# Tuning an antibody against an Acinetobacter LprI-like protein

The starting design is an antibody Fv that sits across a loop and neighbouring helices of its target, a lysozyme inhibitor LprI-like N-terminal domain-containing protein from Acinetobacter.

Target: MMKYLTNLIFYAFLSTSICSIAYAKCNQTDQLQTYSCMEQQLKTDKVKMNKIYQRIYQQYDAKNKALLEKAQKAWLSYRDAQCTELTGSLYYGAMGLASGFAHLDCEMNATQFRLKELTSLLEGQ

Starting design: VH: QITLKESGPTLVKPTQTLTLTCTFSGFSLSSSKVGVSWIRQPPGKALEWLASIYYWGFNLNNPSLKSRLTVTKDTSKNQVVLTMTNMDPVDTATYYCARLGFTSSVIPYMDVWGQGTLVTVSS VL: DIQMTQSPSSLSTSVGDRVTITCRASQGINNSLAWYQQKPGKAPKLLIYAASNLQSGVASRFSGSGSGTDFTFTISSLQPEDVATYFCQQLLSAPPTFGQGTKLEIK

Predicted structure:
Amino acid sequence: MMKYLTNLIFYAFLSTSICSIAYAKCNQTDQLQTYSCMEQQLKTDKVKMNKIYQRIYQQYDAKNKALLEKAQKAWLSYRDAQCTELTGSLYYGAMGLASGFAHLDCEMNATQFRLKELTSLLEGQ
Amino acid sequence: QITLKESGPTLVKPTQTLTLTCTFSGFSLSSSKVGVSWIRQPPGKALEWLASIYYWGFNLNNPSLKSRLTVTKDTSKNQVVLTMTNMDPVDTATYYCARLGFTSSVIPYMDVWGQGTLVTVSS
Amino acid sequence: DIQMTQSPSSLSTSVGDRVTITCRASQGINNSLAWYQQKPGKAPKLLIYAASNLQSGVASRFSGSGSGTDFTFTISSLQPEDVATYFCQQLLSAPPTFGQGTKLEIK
Repeated sequence: MMKYLTNLIFYAFLSTSICSIAYAKCNQTDQLQTYSCMEQQLKTDKVKMNKIYQRIYQQYDAKNKALLEKAQKAWLSYRDAQCTELTGSLYYGAMGLASGFAHLDCEMNATQFRLKELTSLLEGQ
Repeated sequence: QITLKESGPTLVKPTQTLTLTCTFSGFSLSSSKVGVSWIRQPPGKALEWLASIYYWGFNLNNPSLKSRLTVTKDTSKNQVVLTMTNMDPVDTATYYCARLGFTSSVIPYMDVWGQGTLVTVSS
Repeated sequence: DIQMTQSPSSLSTSVGDRVTITCRASQGINNSLAWYQQKPGKAPKLLIYAASNLQSGVASRFSGSGSGTDFTFTISSLQPEDVATYFCQQLLSAPPTFGQGTKLEIK
């Protein structure tokens, strides 16, 4: 318990500008419910991101479609390296959900930032 | 009804690779937010944890065996697969898979175990 | 690795007696501890999780207590069907280590 609470508090503190808002919406006394809430929020954010990506894609010509695909592929590789590989290594050894919380928080932050970037591309059309 | 069942060879020769499959029903990893652990028990000896895999794919392997172990999942088949290389007679044991669940305070527990499969390593 | 020291290694007592088994962790594990029952030729059965929570379907004569490093498992009134080996396990950090077991017999 104390390790997991300390890790959650430490991790939430490091992500105060973005993660504190999302974590506060999901933060409950039942930590498994908090975890599930964060997963649902991430799923919702991914759907929103994919919808905006698809709208841009449909409006772009063949050259810009290829460049958009290249950018998105690079972003997916970065997200996986940061949120799965690096985060998994940093939280290795805990049997509970510390690595899961860290993974979700990382992906939520990355996805929210990517959503802002793609929204700017769509609006610039 | 929640069940897990281990399947695979019961006799393996030294140096061969063991592949065991845990097939489960009554839950899915993602919908239940659980994992699967592999544990073995040599005859008359204590239980030894081998590995755990979580529903999102995160793995933990026993560091004393890490280079020998690979755990994968197929969520569409409700299966988790353990691969253990370079088998030796000392690896003779009953091999179990168990569901790894969590409390509301995210404290882990292994609540449902398969019946186990005895794997004998002998020339 | 966190070592789990379980005592006694064996215990022989009478039906109706109170049975107490202890586990000590080599470092603090909060309440991330489980107790199992294992009968010969069978898989372990979870009795107690998170140090003190009774698993669904487990008789109320079984209980657990403790936190940190010192944990106790109790059978309030021993029954004939409780003859088995009992194990503790820490689940705070990998490897989630088991105690060596306590073989419980009836006199």

H: and L: mark the antibody's heavy and light chains, and unprefixed residues belong to the target. Numbering is sequential along each chain.

CDR-H2 and CDR-L3 hydrogen-bond to the backbone of the target loop at Tyr92, Gly93 and Met95. CDR-H3 covers Gly96 and Leu97 and reaches Gln31 and Leu32, while H:Lys33 and H:Tyr55 face the helix carrying Tyr35 and Glu39. All structures and binding effects here come from computation, not experiment.

Each mutant is compared with the parent sequence, the best design so far.

## H:p.Phe102Leu

Q: What happens when leucine replaces this CDR-H3 ring?

A: Predicted binding is reduced. H:Phe102 lies against Gly96 and Leu97, and the mutant cannot be placed reliably. A flat ring probably covers the exposed backbone at glycine better than a branched side chain does.

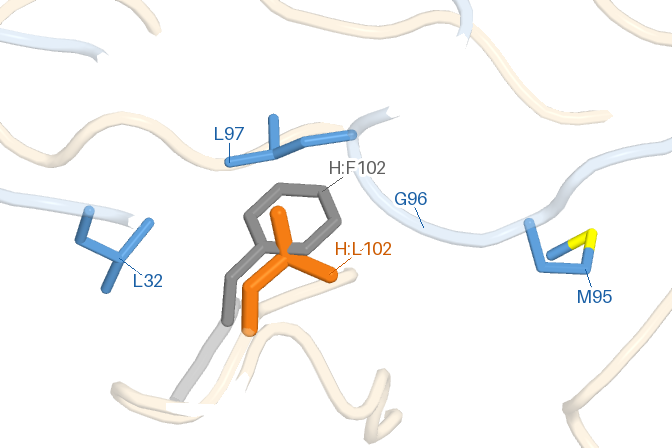
H:p.Phe102Leu, with the old side chain gray, the new one orange, and target Leu32, Met95, Gly96 and Leu97 blue. Throughout, dashed lines are the polar contacts of just the one model drawn; the discussion ignores those that don't recur across predictions.

## H:p.Tyr54Ile + H:p.Trp56Met

Q: How does CDR-H2 fare with two aromatics exchanged for smaller hydrophobic residues?

A: The pair is inferior by the score. In the parent sequence, H:Tyr54 hydrogen-bonds to the Met95 backbone and H:Trp56 rests against Tyr35, Leu97 and Gly100. The mutant's binding mode is uncertain, and losing either the hydroxyl or the broad indole could be responsible.

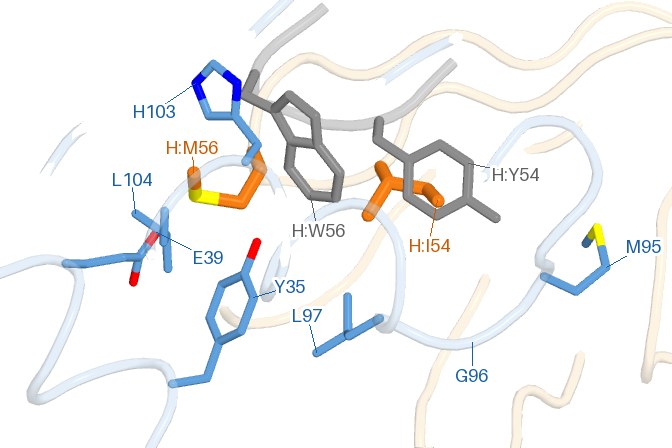
H:p.Tyr54Ile + H:p.Trp56Met near target Tyr35, Met95, Leu97 and His103.

## H:p.Leu60Lys

Q: What does lysine do at this CDR-H2 position?

A: Predicted binding is essentially unchanged, so leucine stays. Lysine preserves the contact with Tyr92 and adds hydrogen bonds to the Tyr92 and Ala94 backbone. The cost of drawing a flexible, charged side chain out of water may cancel their benefit.

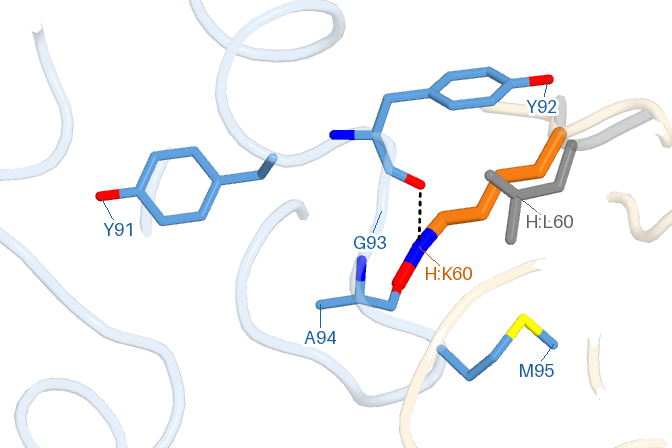
H:p.Leu60Lys beside target residues Tyr91 to Met95.

## H:p.Leu60Gln

Q: And glutamine, which is polar but uncharged?

A: This is a predicted loss. There is no dependable structure to inspect, but glutamine may offer Tyr92 less nonpolar surface than leucine or lysine's long stem does.

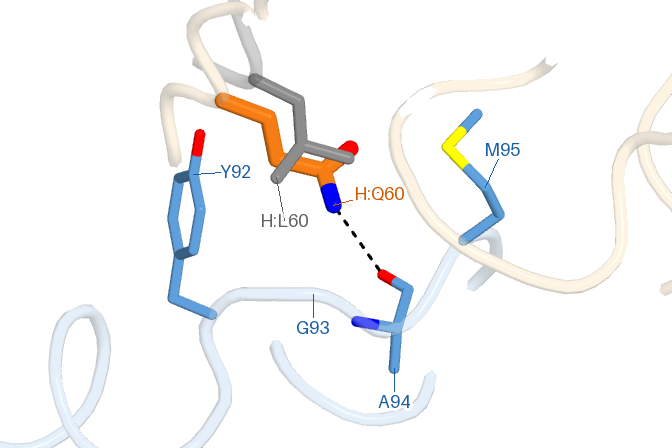
H:p.Leu60Gln with target Tyr92, Gly93, Ala94 and Met95.

## L:p.Leu91Phe

Q: How does a larger side chain affect CDR-L3?

A: It is predicted to be harmful. L:Leu91 only grazes Met95, and the mutant has no clear placement. The ring might crowd neighbours that hold the target loop, though the contacts do not establish this.

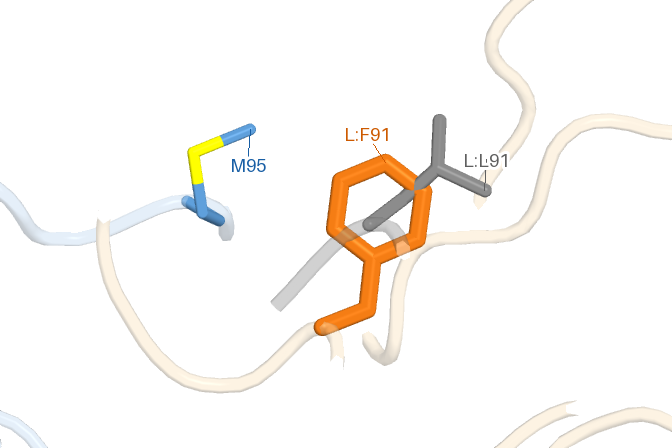
L:p.Leu91Phe next to target Met95.

## H:p.Lys33Leu

Q: What follows from trading a CDR-H1 charge for leucine?

A: The modelled interface improves, and the mutation joins the parent sequence. H:Lys33 lies against Glu39 and forms a salt bridge with it. Leucine instead settles against Tyr35, while H:Trp56 gains contact with Ser99. Exposed salt bridges often contribute little because water competes for both charges, so covering an aromatic surface is plausibly worth more here.

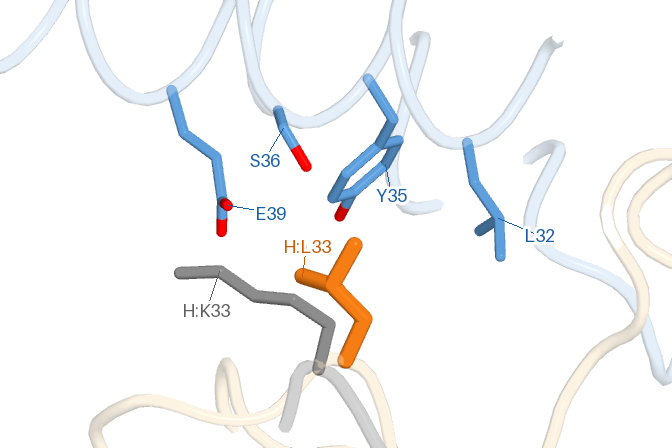
H:p.Lys33Leu facing target Leu32, Tyr35, Ser36 and Glu39.

## H:p.Leu60Lys, alongside H:Leu33

Q: How does lysine fare in the updated parent sequence?

A: It is predicted to be harmless, with no clear gain, and is not kept. Leucine here touches Tyr92 and Met95; lysine retains the former and bonds to the Tyr92 and Ala94 backbone. Elsewhere, H:Tyr54 meets Leu97 and L:Ala94 meets Tyr92 and Met95, but H:Tyr55 loses its hydrogen bond to Tyr35. The changes appear to balance.

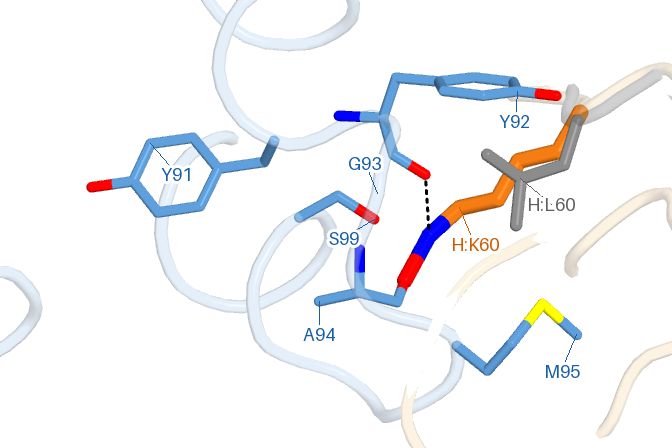
H:p.Leu60Lys among target Tyr91 to Met95 and Ser99.

## H:p.Tyr54Arg + L:p.Ser93Asn

Q: What comes of arginine in CDR-H2 together with asparagine in CDR-L3?

A: Predicted binding is reduced. The pair removes the tyrosine that bonds to the Met95 backbone and enlarges a serine that merely brushes Gly93 and Met95. The resulting arrangement is unresolved, and neither mutation can be blamed alone.

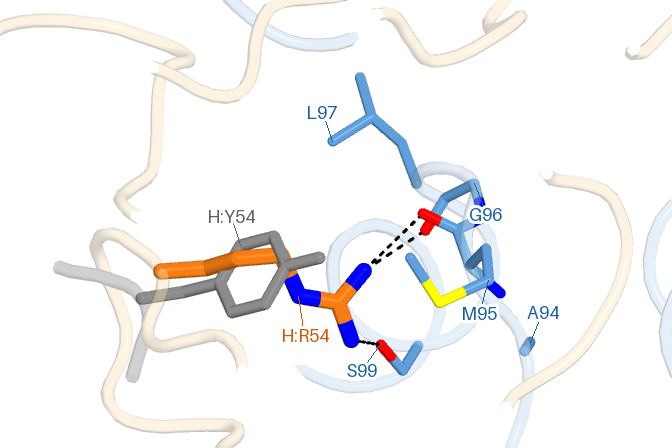
H:p.Tyr54Arg near target Ala94 to Leu97 and Ser99.

## H:p.Tyr54His

Q: How does a smaller polar ring compare with this tyrosine?

A: It is far inferior by the score. No trustworthy complex emerges, but histidine is shorter and probably cannot reach the Met95 backbone as tyrosine's hydroxyl does.

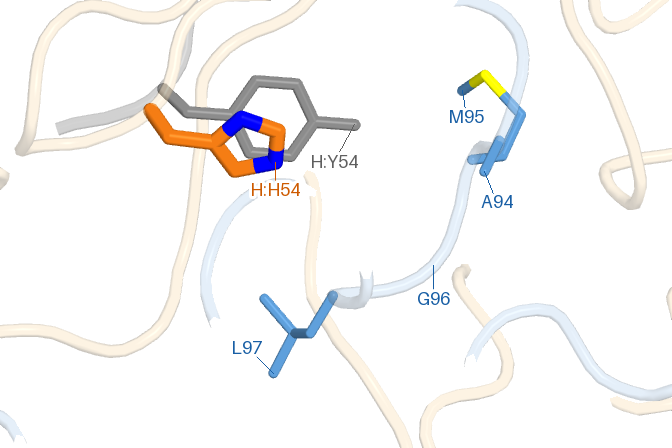
H:p.Tyr54His with target Ala94, Met95, Gly96 and Leu97.

## H:p.Tyr55His

Q: What does the same swap do one residue along?

A: It is predicted to be helpful and is carried forward. H:Tyr55 touches and hydrogen-bonds to both Tyr35 and Glu39. Histidine keeps just the packing with Tyr35 and the bond to Glu39, while H:Phe58 gains contact with His103. The compact ring may let CDR-H2 seat more comfortably against the helices.

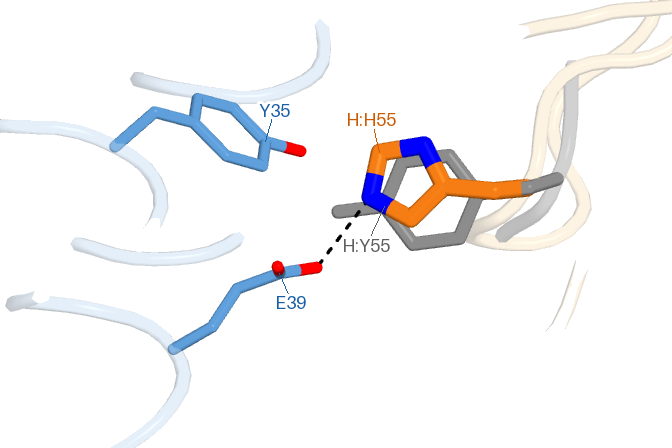
H:p.Tyr55His beside target Tyr35 and Glu39.

## H:p.Tyr54Phe

Q: What if H:Tyr54 sheds only its hydroxyl?

A: The modelled interface deteriorates. Tyrosine both leans on Met95 and bonds to its backbone, whereas phenylalanine makes only glancing contact. This points to the hydroxyl as an anchor, consistent with the other replacements tried here.

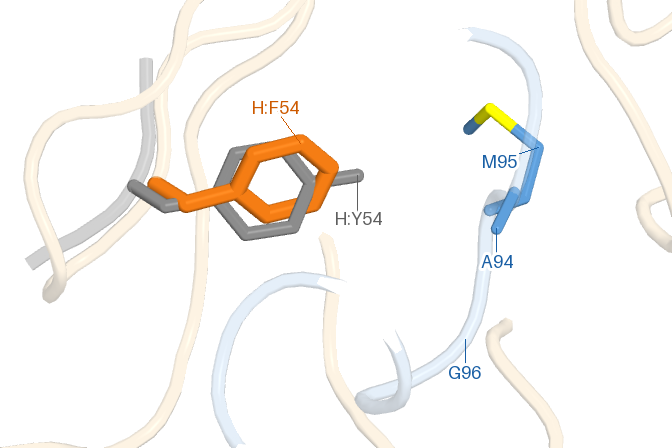
H:p.Tyr54Phe near target Ala94, Met95 and Gly96.

## H:p.Leu60Tyr + L:p.Leu91Trp

Q: How do large aromatics fare in place of these two leucines?

A: They bring a large predicted loss. H:Leu60 sits against Tyr92 and L:Leu91 skims Met95, but the mutant finds no convincing fit. Crowding around the target loop is plausible, from either ring or both.

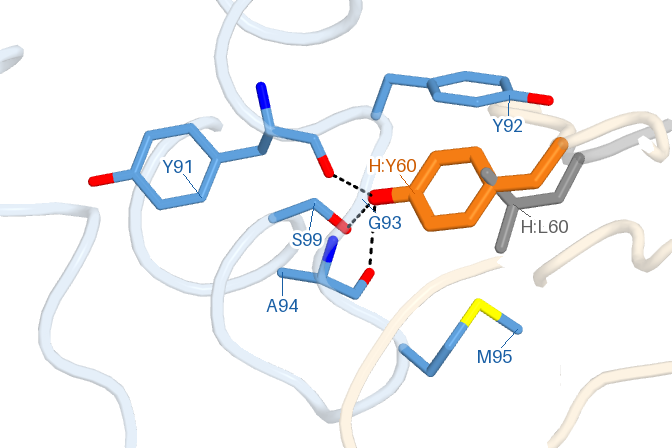
H:p.Leu60Tyr with target Tyr91 to Met95 and Ser99.

## H:p.Asn61Asp + H:p.Thr103Val

Q: What happens when two side chains keep their shapes but change chemistry?

A: The combination is predicted to be harmful. H:Asp61 preserves asparagine's main-chain hydrogen bond to Tyr92, while H:Val103 gives up threonine's faint contact with Leu32. Elsewhere, H:Tyr54 stops packing against Met95 and H:Ser104 loses its backbone bond to Gln31. The cost may therefore be indirect, and cannot be assigned to one mutation.

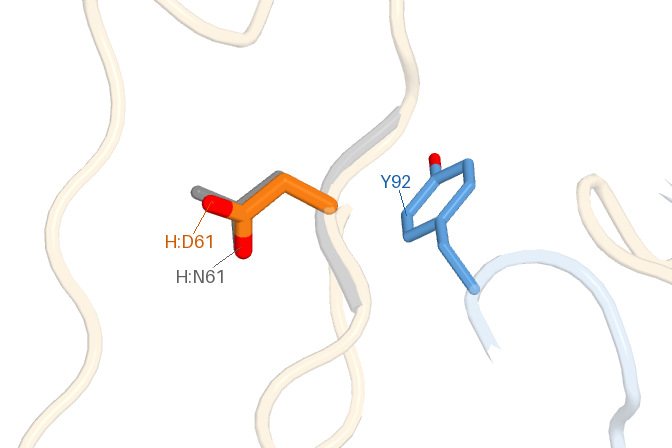
H:p.Asn61Asp beside target Tyr92, with the old binder overlaid on the new pose.

## H:p.Leu60His

Q: How does histidine fare opposite target Tyr92?

A: Predicted binding is sharply reduced, and the mutant's position on the target is uncertain. A rigid polar ring may supply neither leucine's nonpolar contact with Tyr92 nor lysine's flexible reach to the backbone.

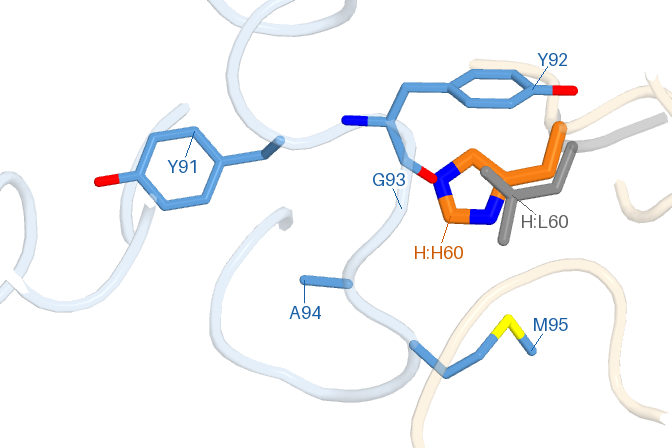
H:p.Leu60His facing target Tyr91 to Met95.

## H:p.Leu60Lys + H:p.Val106Gly

Q: What does lysine do when paired with a glycine in CDR-H3?

A: This mutant is far superior by the score, and both mutations are kept. H:Lys60 maintains leucine's contact with Tyr92 and hydrogen-bonds to the backbone of Tyr91, Tyr92 and Ala94. H:Gly106 exchanges valine's packing against Gln31 and Leu97 for a backbone-to-backbone bond with Leu97. H:Pro108 gains contact with Gly96, and L:Ala94 with Tyr92 and Met95, although H:Tyr54 no longer leans on Met95.

Removing valine's side chain may let the backbones approach, helping lysine's amine reach the loop's carbonyls. Lysine alone is neutral in earlier parent sequences, but glycine is never tested alone, so the credit belongs to the pair.

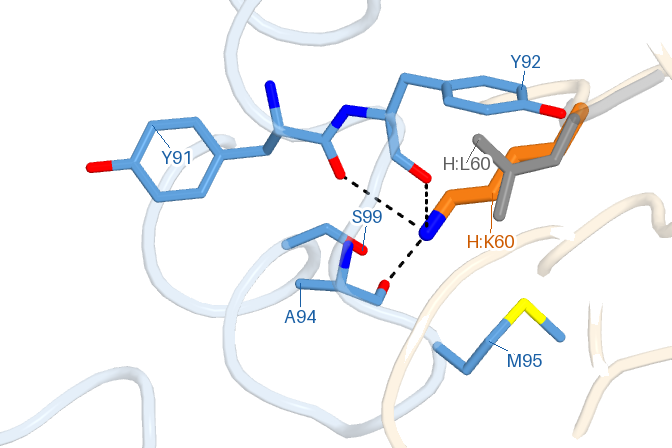
H:p.Leu60Lys with target Tyr91, Tyr92, Ala94, Met95 and Ser99, the old binder overlaid on the new pose.

## The resulting design

The best design combines H:p.Lys33Leu + H:p.Tyr55His + H:p.Leu60Lys + H:p.Val106Gly. Its predicted binding is greatly improved over the start, and its interface is modelled with confidence.

Final design: VH: QITLKESGPTLVKPTQTLTLTCTFSGFSLSSSLVGVSWIRQPPGKALEWLASIYHWGFNKNNPSLKSRLTVTKDTSKNQVVLTMTNMDPVDTATYYCARLGFTSSGIPYMDVWGQGTLVTVSS VL: DIQMTQSPSSLSTSVGDRVTITCRASQGINNSLAWYQQKPGKAPKLLIYAASNLQSGVASRFSGSGSGTDFTFTISSLQPEDVATYFCQQLLSAPPTFGQGTKLEIK

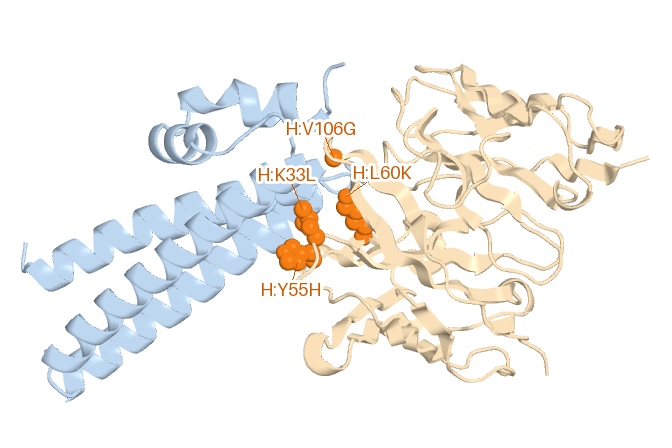
The whole final complex, with the target pale blue, the binder pale orange and side chains that differ from the start as orange spheres.

## What this target wants

The predictions favor a binder that grips the target's backbone from Tyr91 to Leu97. The side chains of H:Tyr54 and H:Lys60 do this alongside the main chains of H:Gly106, L:Leu92 and L:Ala94. H:54 wants tyrosine with its hydroxyl, and lysine at H:60 shows a predicted gain only in company with glycine at H:106.

Around that grip, the models favor nonpolar cover: H:Phe102 over Gly96 and Leu97, H:Trp56 and H:Phe58 against the helices near Ser99 and His103, and H:Pro108 and L:Pro96 around Met95. Near Tyr35, they prefer leucine to lysine at H:33, and a compact histidine at H:55 that still bonds to Glu39.

They disfavor replacing H:Tyr54, shrinking H:Phe102 to leucine, putting glutamine or histidine at H:60, and adding aromatic bulk at L:91. Tyrosine at H:60 is also suspect, though it is tested only in a pair.